Predicted effects of side-chain changes in a nanobody against an anti-sigma factor antagonist

The target is an anti-sigma factor antagonist from Cyanophyceae, possibly one domain of the full protein.

Target sequence: MITYRKGNSVLIQPKGHLDLEGGMTLKHKLTEVICDRHDLCIVDLTEVEFIDSAGLTALIYGLNLALENGCRLTLHNPHPSVKLVFEITQLDQVFEIVESTQLEQDFSAMPELIFTAVPLVSAA

Starting nanobody: QVQLQESGGGLVQPGGSLRLSCAASGSISSYILMGWYRQPPGKQREWVATIYSNGTLMYADSVKGRFAISRDNAKNTVYLQMNDLKPEDTAVYYCNALSLRGDSWGQGTQVTVSS

This is the structural model for those sequences.
């Protein structure tokens, strides 16, 4: 699973199947990224060919975690089969879904902040 | 949090049938989906079947044509009808429900297909 960081934004690119195994991997990555206090987390679904209930669980978990942490979660470029699952579950009314043609290029063109070690102050 | 309780598992001969039930402690009409997973001996848990809130049904290829998922909203219960059972269907079967608040799992029910 490819991850790009730029400033306070993250781009995650899962591939293949968001099933029990792929969904668990995505859930762990979303947890890591969102808990690092990013303002925007982009999940690029361009290379995702299949999603089942475990994949949906991971995305809903990520959404709830993003809401709790003040992070905006966006889903980009779902294949028609994945988009159908969002429609039959009405999750297309819940998730922010974006169609983008040059997502990786647009993300890479954003100003790159040198992430230096800044002490993280934990909020309890 | 809704609690899920599976029942209906047991020992059955190849070619036999079982019906699993998953009773929910609250209304199931509010869930995005409910479904069944199974964990065969020594293997990872795998997806079996899903019923979506709009009534759409989906099945794993290994059970298509043999298993049928259904629900009874008045009883807050989801069923898995398992026909033409094979030894490879031997597993602990888990009920799963997903809402916008997260997922819930039952404790599982053992299904053993053996001659």
């Amino acid at each position: 699973m490819i991850t790009y960081r730029k400033g306070n934004s993250v781009l995650i690119q899962p591939k293949g199947h968001l099933d029990l195994e792929g969904g668990m991997t995505l859930k762990h990555k979303l947890t890591e990224v969102i808990c690092d206090r990013h303002d925007l987390c982009i999940v690029d679904l361009t290379e995702v060919e299949f999603i089942d209930s475990a994949g949906l669980t991971a995305l809903i978990y990520g959404l709830n975690l993003a809401l709790e942490n003040g992070c905006r979660l966006t889903l980009h470029n779902p294949h028609p089969s994945v988009k159908l699952v969002f429609e039959i579950t009405q999750l297309d009314q819940v998730f922010e879904i974006v169609e983008s043609t040059q997502l990786e290029q647009d993300f890479s063109a954003m100003p790159e902040l040198i992430f230096t070690a800044v002490p993280l102050v934990s909020a309890a | 949090q809704v609690q899920l309780q599976e029942s209906g598992g047991g020992l059955v001969q190849p070619g036999g049938s079982l019906r699993l039930s998953c009773a929910a402690s609250g209304s199931i009409s509010s869930y995005i989906l409910m479904g069944w997973y199974r964990q065969p001996p020594g293997k990872q848990r795998e997806w079996v079947a899903t019923i979506y809130s709009n009534g759409t049904l989906m099945y794993a290829d290994s059970v298509k044509g043999r298993f049928a998922i259904s629900r009874d909203n008045a009883k807050n219960t989801v069923y898995l009808q398992m026909n033409d059972l094979k030894p490879e269907d031997t597993a602990v079967y888990y009920c799963n429900a997903l809402s916008l608040r997260g997922d819930s799992w039952g404790q599982g029910t053992q299904v053993t297909v053996s001659s």

Every structure, contact and binding outcome below was computed from predicted models, and nothing was measured at the bench. Residues are numbered sequentially along each chain as shown.

The first step makes two changes to the starting nanobody, I32Y and D103Q. Ile32, in CDR1, packs against Thr89 and Leu91 of the target, while Asp103, in CDR3, rests on the target's Thr57. Our calculations indicate that the pair strongly disfavors complex formation, so the starting design remains the parent. The model gives no reliable placement for either new side chain. One plausible reason is size: tyrosine is bulkier than isoleucine and carries a polar hydroxyl into a spot that had held a purely greasy side chain.

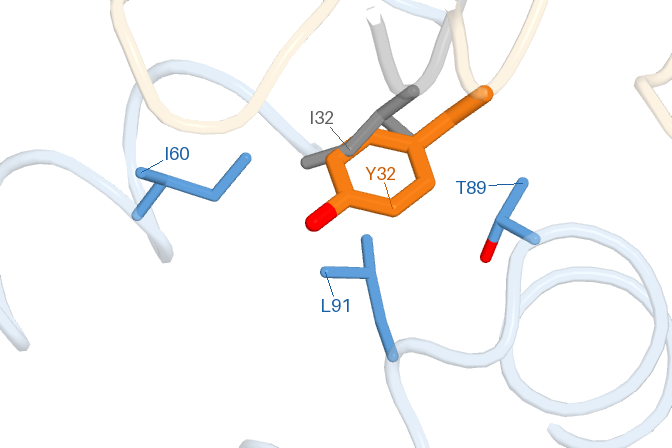
Close-up of I32Y near target residues Ile60, Thr89 and Leu91, with the old side chain in gray, the new one in orange and the target's residues in blue. Throughout, dashed lines are the polar contacts of just the one model drawn; a bond that most other predictions lack is treated as absent in the text.

The next step combines Y52T, N96G and L100I. Tyr52, in CDR2, lies over the target's Val85, Ile88 and Thr89. Asn96, in CDR3, makes only slight contact with Ser53, and Leu100, also in CDR3, packs on Val94 while its backbone hydrogen-bonds to Asn64. Against the target, this triple variant is predicted to perform far worse than the running best, and the parent is unchanged. No trustworthy interface emerges from which to read new contacts. Threonine is much smaller than tyrosine and has no ring, so lost coverage of Val85 and Ile88 may contribute, though the three changes cannot be separated.

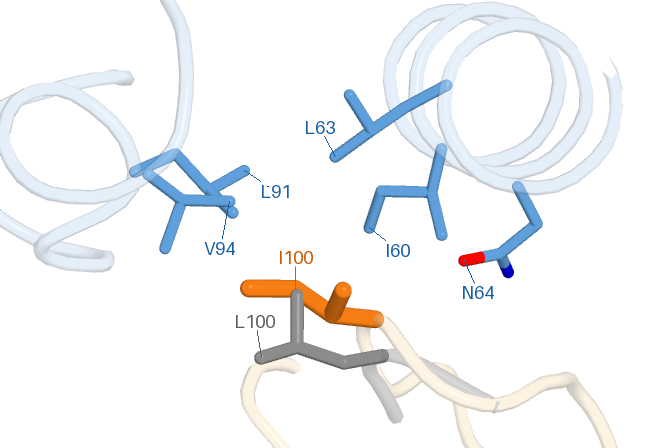
L100I, laid onto the earlier design's pose, near target residues Ile60, Leu63, Asn64, Leu91 and Val94.

L33H and T50Q come next. Leu33, in CDR1, packs on the target's Ser53, and Thr50, at the start of CDR2, lightly meets the same serine. Checked in silico, the pair looks like a large binder downgrade, and the parent stays. The modelled complex is too uncertain to show where the histidine and glutamine go. Both are more polar than what they replace and glutamine is also longer than threonine, so a poorer fit around Ser53 is a reasonable guess.

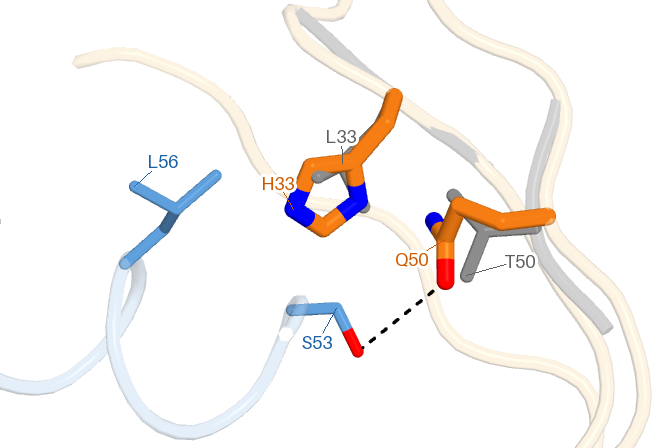
L33H and T50Q near target residues Ser53 and Leu56.

The following step tests L33F, N54K and T56R together. Leu33 again starts from its packing on Ser53, while Asn54 and Thr56, both in CDR2, each pack on the target's Ile88. The combination is predicted to be unfavorable for binding, a clear loss though not among the steepest, and it is not carried forward. The new side chains have no dependable position. Lysine and arginine are long and charged, which suits a greasy neighbor like Ile88 poorly, but the phenylalanine may share the blame.

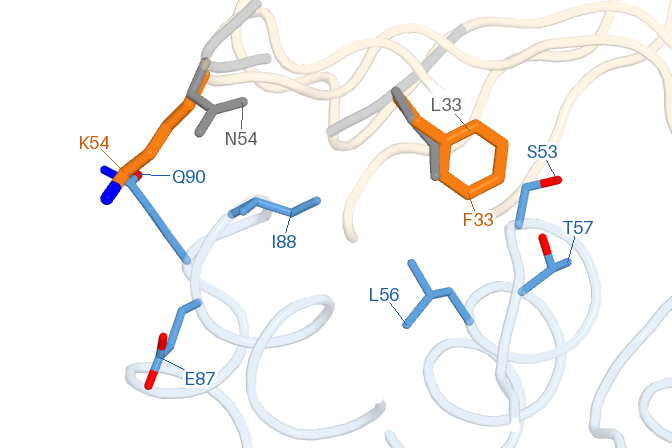
N54K and L33F near target residues Ser53, Leu56, Thr57, Glu87, Ile88 and Gln90.

Now I32P, Y52F and G102L are made at once. Ile32 packs on the target's Thr89 and Leu91, Tyr52 covers Val85, Ile88 and Thr89, and Gly102, in CDR3, just reaches Asn64. Against the running best, this set likely loses on binding, by a large predicted margin, so the parent holds. The prediction does not settle on a single interface. Proline offers less greasy bulk than isoleucine, which may weaken the contact with Leu91, but nothing here isolates it from the other two changes.

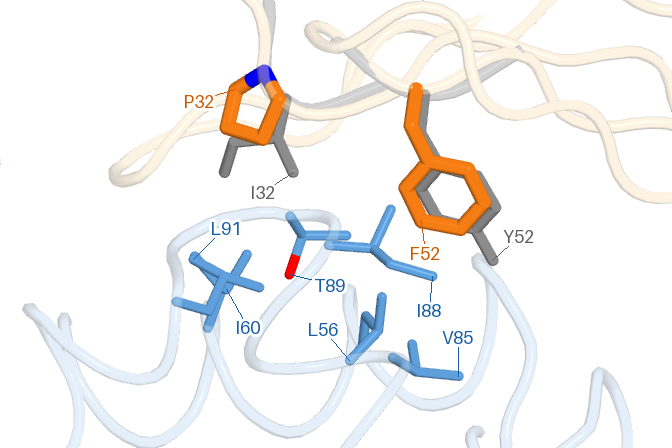
Y52F and I32P near target residues Leu56, Ile60, Val85, Ile88, Thr89 and Leu91.

The next set, all in CDR3, is N96D, L98V and R101K. Asn96 makes slight contact with the target's Ser53, Leu98 packs on Leu56, Thr57 and Ile60, and Arg101 brushes Asn64. Predicted binding to the target after these changes: improved, tentatively. The triple variant becomes the new parent. Asp96 now hydrogen-bonds to Ser53, and Lys101 keeps the light touch on Asn64. Val98, being smaller, makes only light contact with Ser53, Thr57 and Ile60, and Asn54 loses its packing on Ile88. The new hydrogen bond is the most visible gain and may help offset those losses, but the contacts do not show which change matters most.

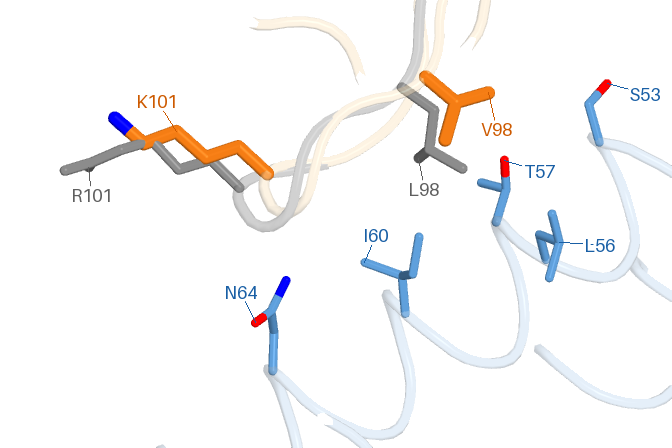
L98V and R101K near target residues Ser53, Leu56, Thr57, Ile60 and Asn64.

I32V and L33I are then tried on this parent. Ile32 now has only light contact with the target's Ile60 and Leu91, and Leu33 packs on Ser53. Our calculations indicate that the pair disfavors complex formation, a plain loss, and the parent is kept. This time the contacts can be read. Ile33 gains ground, packing on Ser53, Leu56 and Thr89, and Asn54 recovers its packing on Ile88. Val32 merely grazes Thr89. Valine is smaller than isoleucine, which fits the lost touch on Ile60 and Leu91, yet the gains elsewhere leave the overall result only partly explained.

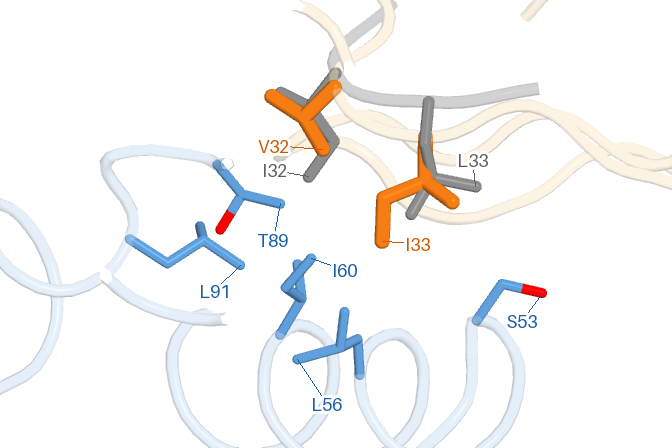
L33I and I32V near target residues Ser53, Leu56, Ile60, Thr89 and Leu91.

Y52E and D96S follow. Tyr52 packs on the target's Ile88 and Thr89, and Asp96 holds its hydrogen bond to Ser53. Against the target, the double variant is predicted to perform far worse than the running best, so neither change is kept. No credible set of new contacts appears. Glutamate puts a negative charge where an aromatic ring had covered Ile88, a likely mismatch, although the loss of aspartate at 96 could also count.

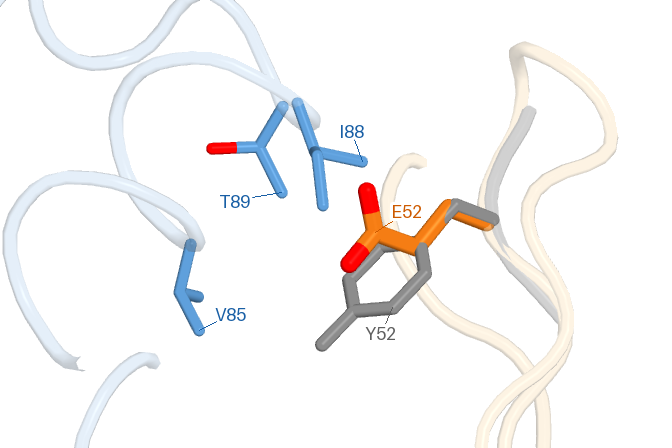
Y52E, laid onto the earlier design's pose, near target residues Val85, Ile88 and Thr89.

Another triple follows: Y52L, V98A and L100Q. Tyr52 still packs on Ile88 and Thr89 of the target, Val98 lightly meets Ser53, Thr57 and Ile60, and Leu100 offers its backbone hydrogen bond to Asn64. Checked in silico, the set looks like a severe binder downgrade, and the parent stands. The model cannot place the altered loops with any assurance. Alanine and leucine are smaller than the valine and tyrosine they replace, so thinner coverage of the target is one possible cause, with the polar glutamine as another suspect.

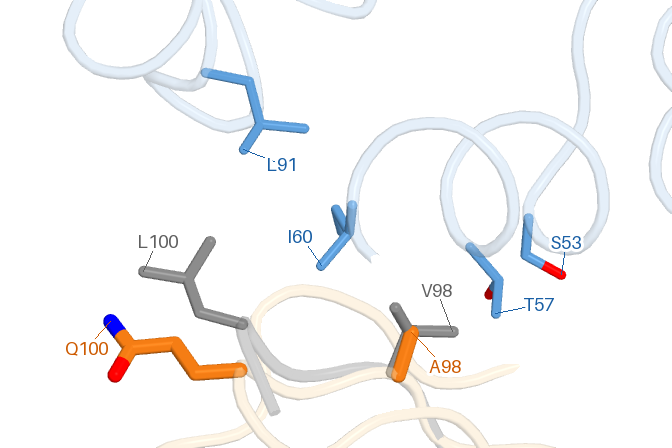
L100Q and V98A, laid onto the earlier design's pose, near target residues Ser53, Thr57, Ile60 and Leu91.

Y52F returns, this time beside D103E. Tyr52 packs on the target's Ile88 and Thr89, and Asp103 on Thr57. The pair is predicted to be favorable for binding and becomes the new parent. The whole binder shifts on the target. Phe52 now packs on Leu56 and Thr89, and Glu103 lightly touches Lys27 and Thr57. Ile32 gains packing on Ile60, Tyr37 on Ala54 and Trp47 on Ser53, whereas Tyr37 gives up hydrogen bonds to Asp52 and Ser53, and Leu33 loses its firm packing on Ser53. Phenylalanine lacks tyrosine's hydroxyl, which plausibly suits the greasy Leu56, but the share owed to each change is unknown.

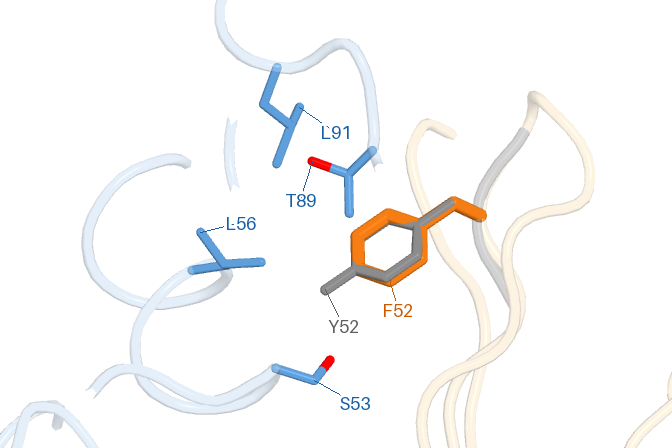
Y52F, with the old binder laid onto the new pose, near target residues Ser53, Leu56, Thr89 and Leu91.

T50S and G102F are next. In the shifted pose, Thr50 both packs on and hydrogen-bonds to the target's Ser53, while Gly102 barely reaches Asn64. Against the running best, the pair likely wins on binding, a plain predicted gain, and it is carried forward. Ser50 keeps the hydrogen bond to Ser53 but not the packing, as expected of a smaller side chain that retains the hydroxyl. Phe102 makes no lasting contact with the target. These contacts do not explain the improvement.

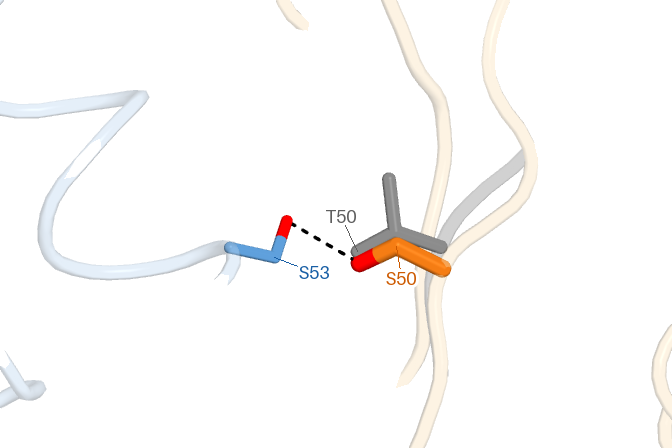
T50S near target residue Ser53.

On the new parent, L33Y and L100E are made together. Leu33 sits in light contact with the target's Ser53, Thr57 and Ile60, and Leu100 packs on Leu63 and Asn64. Predicted binding to the target after both changes: sharply reduced, tentatively. The parent does not move. The variant's interface is too poorly defined to describe. Glutamate brings a negative charge to the side of greasy Leu63, a likely penalty, though the larger, more polar tyrosine at 33 may add to it.

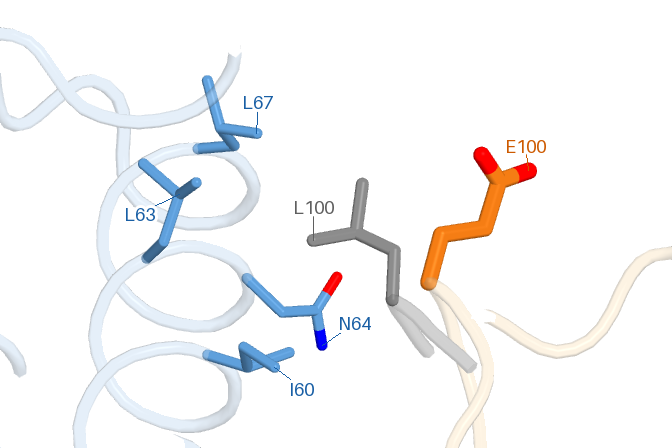
L100E, laid onto the earlier design's pose, near target residues Ile60, Leu63, Asn64 and Leu67.

The next three changes are I32F, M58R and V98H. Ile32 packs on the target's Ile60, Met58, in CDR2, lies against Asp52 and Val85, and Val98 packs on Thr57 and Ile60. Our calculations indicate that the triple strongly disfavors complex formation, and it is dropped. No firm contacts can be assigned to the new residues. Arginine might have been expected to welcome the negative Asp52, so charge alone does not account for the result; the greater bulk at all three positions may.

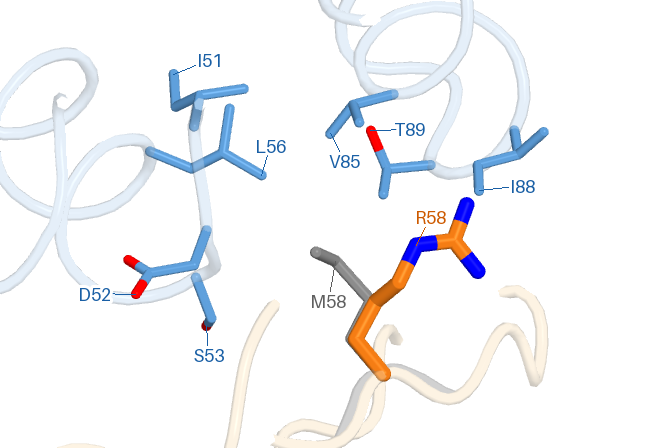
M58R, laid onto the earlier design's pose, near target residues Ile51, Asp52, Ser53, Leu56, Val85, Ile88 and Thr89.

F52Y, L100W and E103Y are then combined. Phe52 packs on the target's Leu56 and Thr89, Leu100 on Leu63 and Asn64, and Glu103 touches Thr57 lightly. Against the target, this variant is predicted to perform far worse than the running best, leaving the parent in place. The modelled arrangement is not dependable enough to interpret. Tryptophan is much larger than leucine and may not fit beside Leu63, but the restored hydroxyl at 52 and the lost charge at 103 are equally open to suspicion.

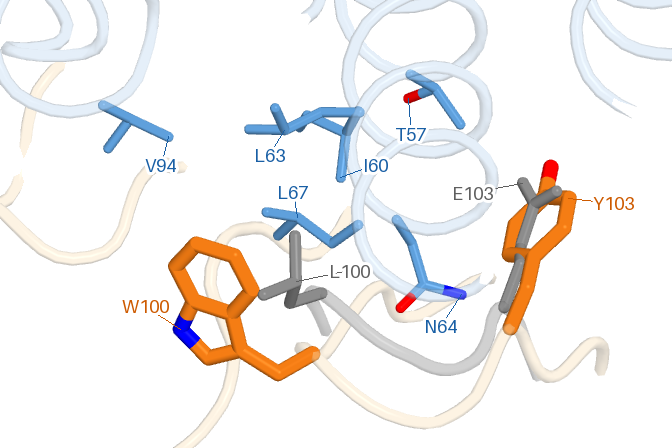
L100W and E103Y, laid onto the earlier design's pose, near target residues Thr57, Ile60, Leu63, Asn64, Leu67 and Val94.

L33F, F52W and M58F come as a group. Leu33 has light contact with the target's Ser53, Thr57 and Ile60, Phe52 packs on Leu56 and Thr89, and Met58 lies on Asp52 and Val85. Checked in silico, the group looks like a large binder downgrade, and the parent is retained. Where the new rings settle is unclear. Each change adds aromatic bulk, so crowding is a sensible inference, without showing which position tolerates it least.

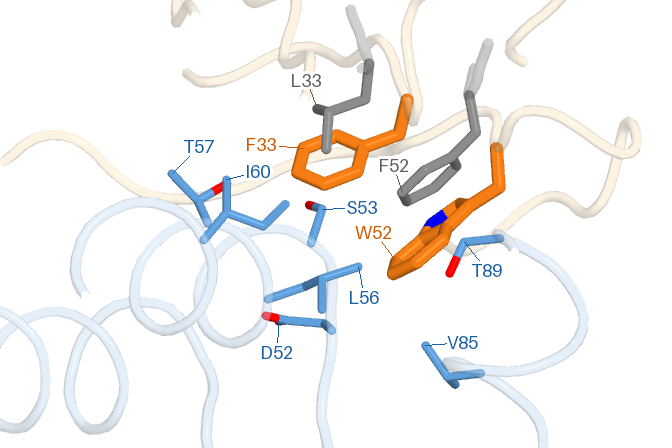
F52W and L33F near target residues Asp52, Ser53, Leu56, Thr57, Ile60, Val85 and Thr89.

The next group is M58K, D96N and V98M. Met58 packs on the target's Asp52 and Val85, Val98 packs on Thr57 and Ile60, and Asp96 no longer has a steady contact with the target in this parent. The group is predicted to be very unfavorable for binding and is set aside. The prediction offers no solid view of the replacements. Lysine, like arginine before it, could in principle attract Asp52, yet its charge sits poorly with Val85, which may matter more.

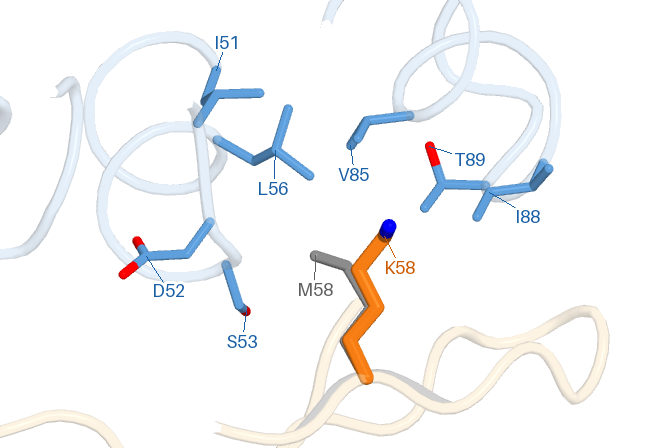
M58K, laid onto the earlier design's pose, near target residues Ile51, Asp52, Ser53, Leu56, Val85, Ile88 and Thr89.

M58Q and L100A are paired next. Met58 covers the target's Asp52 and Val85, and Leu100 packs on Leu63 and Asn64. Against the running best, the pair likely loses on binding, heavily, and the parent remains. Neither new side chain can be located with confidence. Alanine leaves little of leucine's greasy surface to cover Leu63, and glutamine is more polar than methionine, so a loss of greasy contact is the likely common thread.

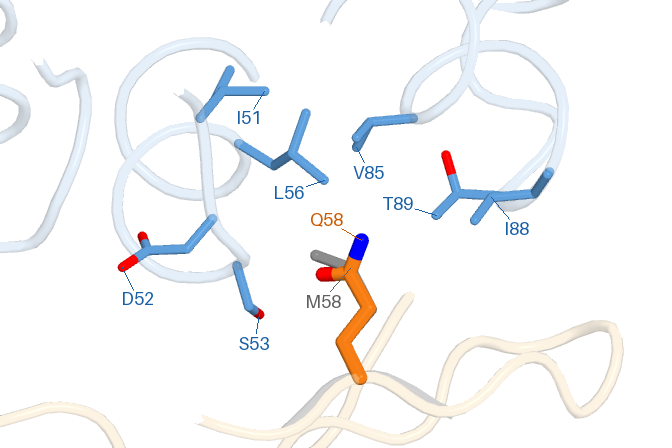
M58Q, laid onto the earlier design's pose, near target residues Ile51, Asp52, Ser53, Leu56, Val85, Ile88 and Thr89.

L33M and M58Y are then introduced. Leu33 lightly meets the target's Ser53, Thr57 and Ile60, while Met58 rests on Asp52 and Val85. Predicted binding to the target after the pair: greatly reduced, tentatively. Neither change is kept. The complex is again modelled without a clear interface. Methionine is a fairly mild substitute for leucine, so the bulky ring of tyrosine at 58 is the easier suspect, but the pairing leaves that unproven.

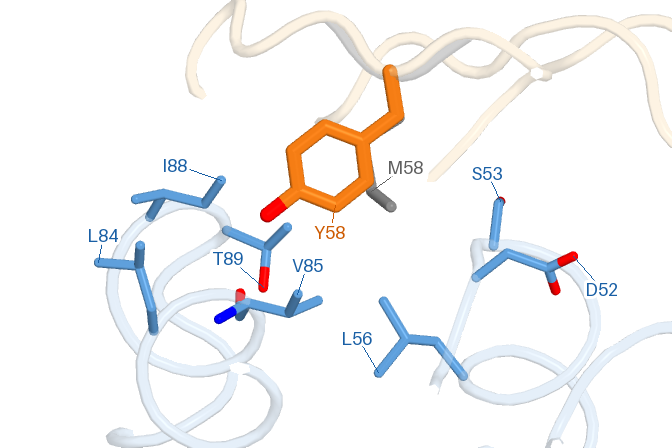
M58Y, laid onto the earlier design's pose, near target residues Asp52, Ser53, Leu56, Leu84, Val85, Ile88 and Thr89.

K101N and E103K are made together in CDR3. Lys101 has a slight contact with the target's Asn64, and Glu103 an equally slight one with Thr57. Our calculations indicate that the pair strongly disfavors complex formation, so the parent survives intact. No well-defined contacts replace the old ones. The changes remove one positive charge and turn a negative one positive, which may upset the local balance, but such light contacts do not explain so large a loss.

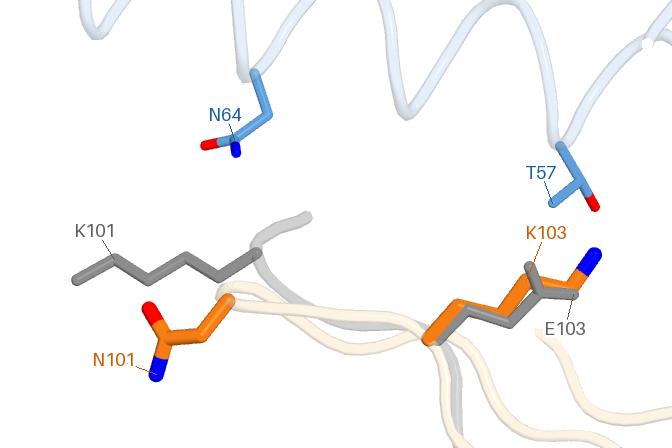
E103K and K101N, laid onto the earlier design's pose, near target residues Thr57 and Asn64.

The overall best is therefore the parent set by T50S and G102F, which also carries N96D, L98V, R101K, Y52F and D103E. It is predicted to bind far better than the starting nanobody, and its modelled interface is confident.

Final nanobody: QVQLQESGGGLVQPGGSLRLSCAASGSISSYILMGWYRQPPGKQREWVASIFSNGTLMYADSVKGRFAISRDNAKNTVYLQMNDLKPEDTAVYYCDAVSLKFESWGQGTQVTVSS

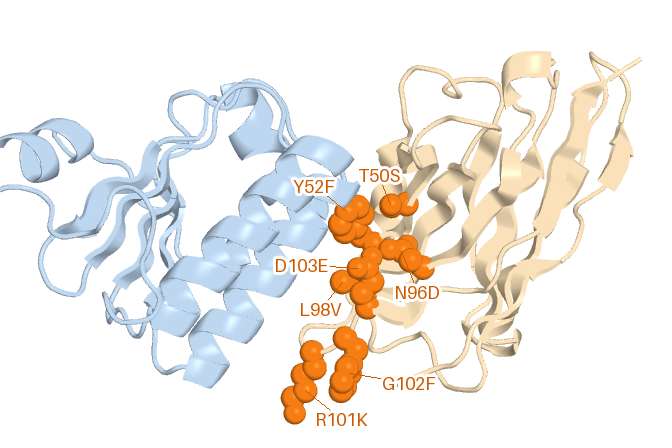
The whole final complex, with the target in pale blue, the binder in pale orange and the side chains that differ from the start as orange spheres.

What the predictions favor on this target is a close-fitting, mostly greasy surface with a few well-placed polar contacts. Every step changed at least two residues, so each lesson about a single position is provisional.

The core contacts run along the target helix from Ser53 to Asn64. Binder position 98 wants a compact greasy side chain: valine sits on Thr57 and Ile60 in the best design, while alanine, histidine and methionine appear only in losing sets. Position 100 favors leucine against Leu63 and Asn64; isoleucine, glutamine, glutamate, tryptophan and alanine all came with large predicted losses. Isoleucine at 32 packs on Ile60, and tyrosine, proline, valine and phenylalanine did not improve on it in their combinations. Leucine at 33 touches the target only lightly in the end, yet no set that replaced it was predicted to do better.

Around Val85, Ile88 and Thr89, position 52 favors an aromatic ring of moderate size. Phenylalanine is in the best design, though it also appeared in one losing set; threonine, glutamate, leucine and tryptophan fared badly in theirs. Position 58 favors methionine against Asp52 and Val85, and is best spared charge, added polarity or a large ring. Asn54 and Thr56 deserve keeping, since in the final model their side chains hydrogen-bond to the backbone of Ile88, and the one set that put long, charged residues there lost.

For polar contacts, a small hydroxyl side chain at 50 suits Ser53, and longer glutamine lost in its pair. An acidic residue at 103 and aspartate at 96 are the safer choices, although their final contacts are too slight to say why. Phe102 also belongs to the best design without steadily touching the target, so its role stays open. In the framework, Tyr37 and Arg45 pack on Leu20, Tyr37 also meets Ala54, and Trp47 covers Asp52 and Ser53. None of the three was varied, so leaving them alone is the cautious course.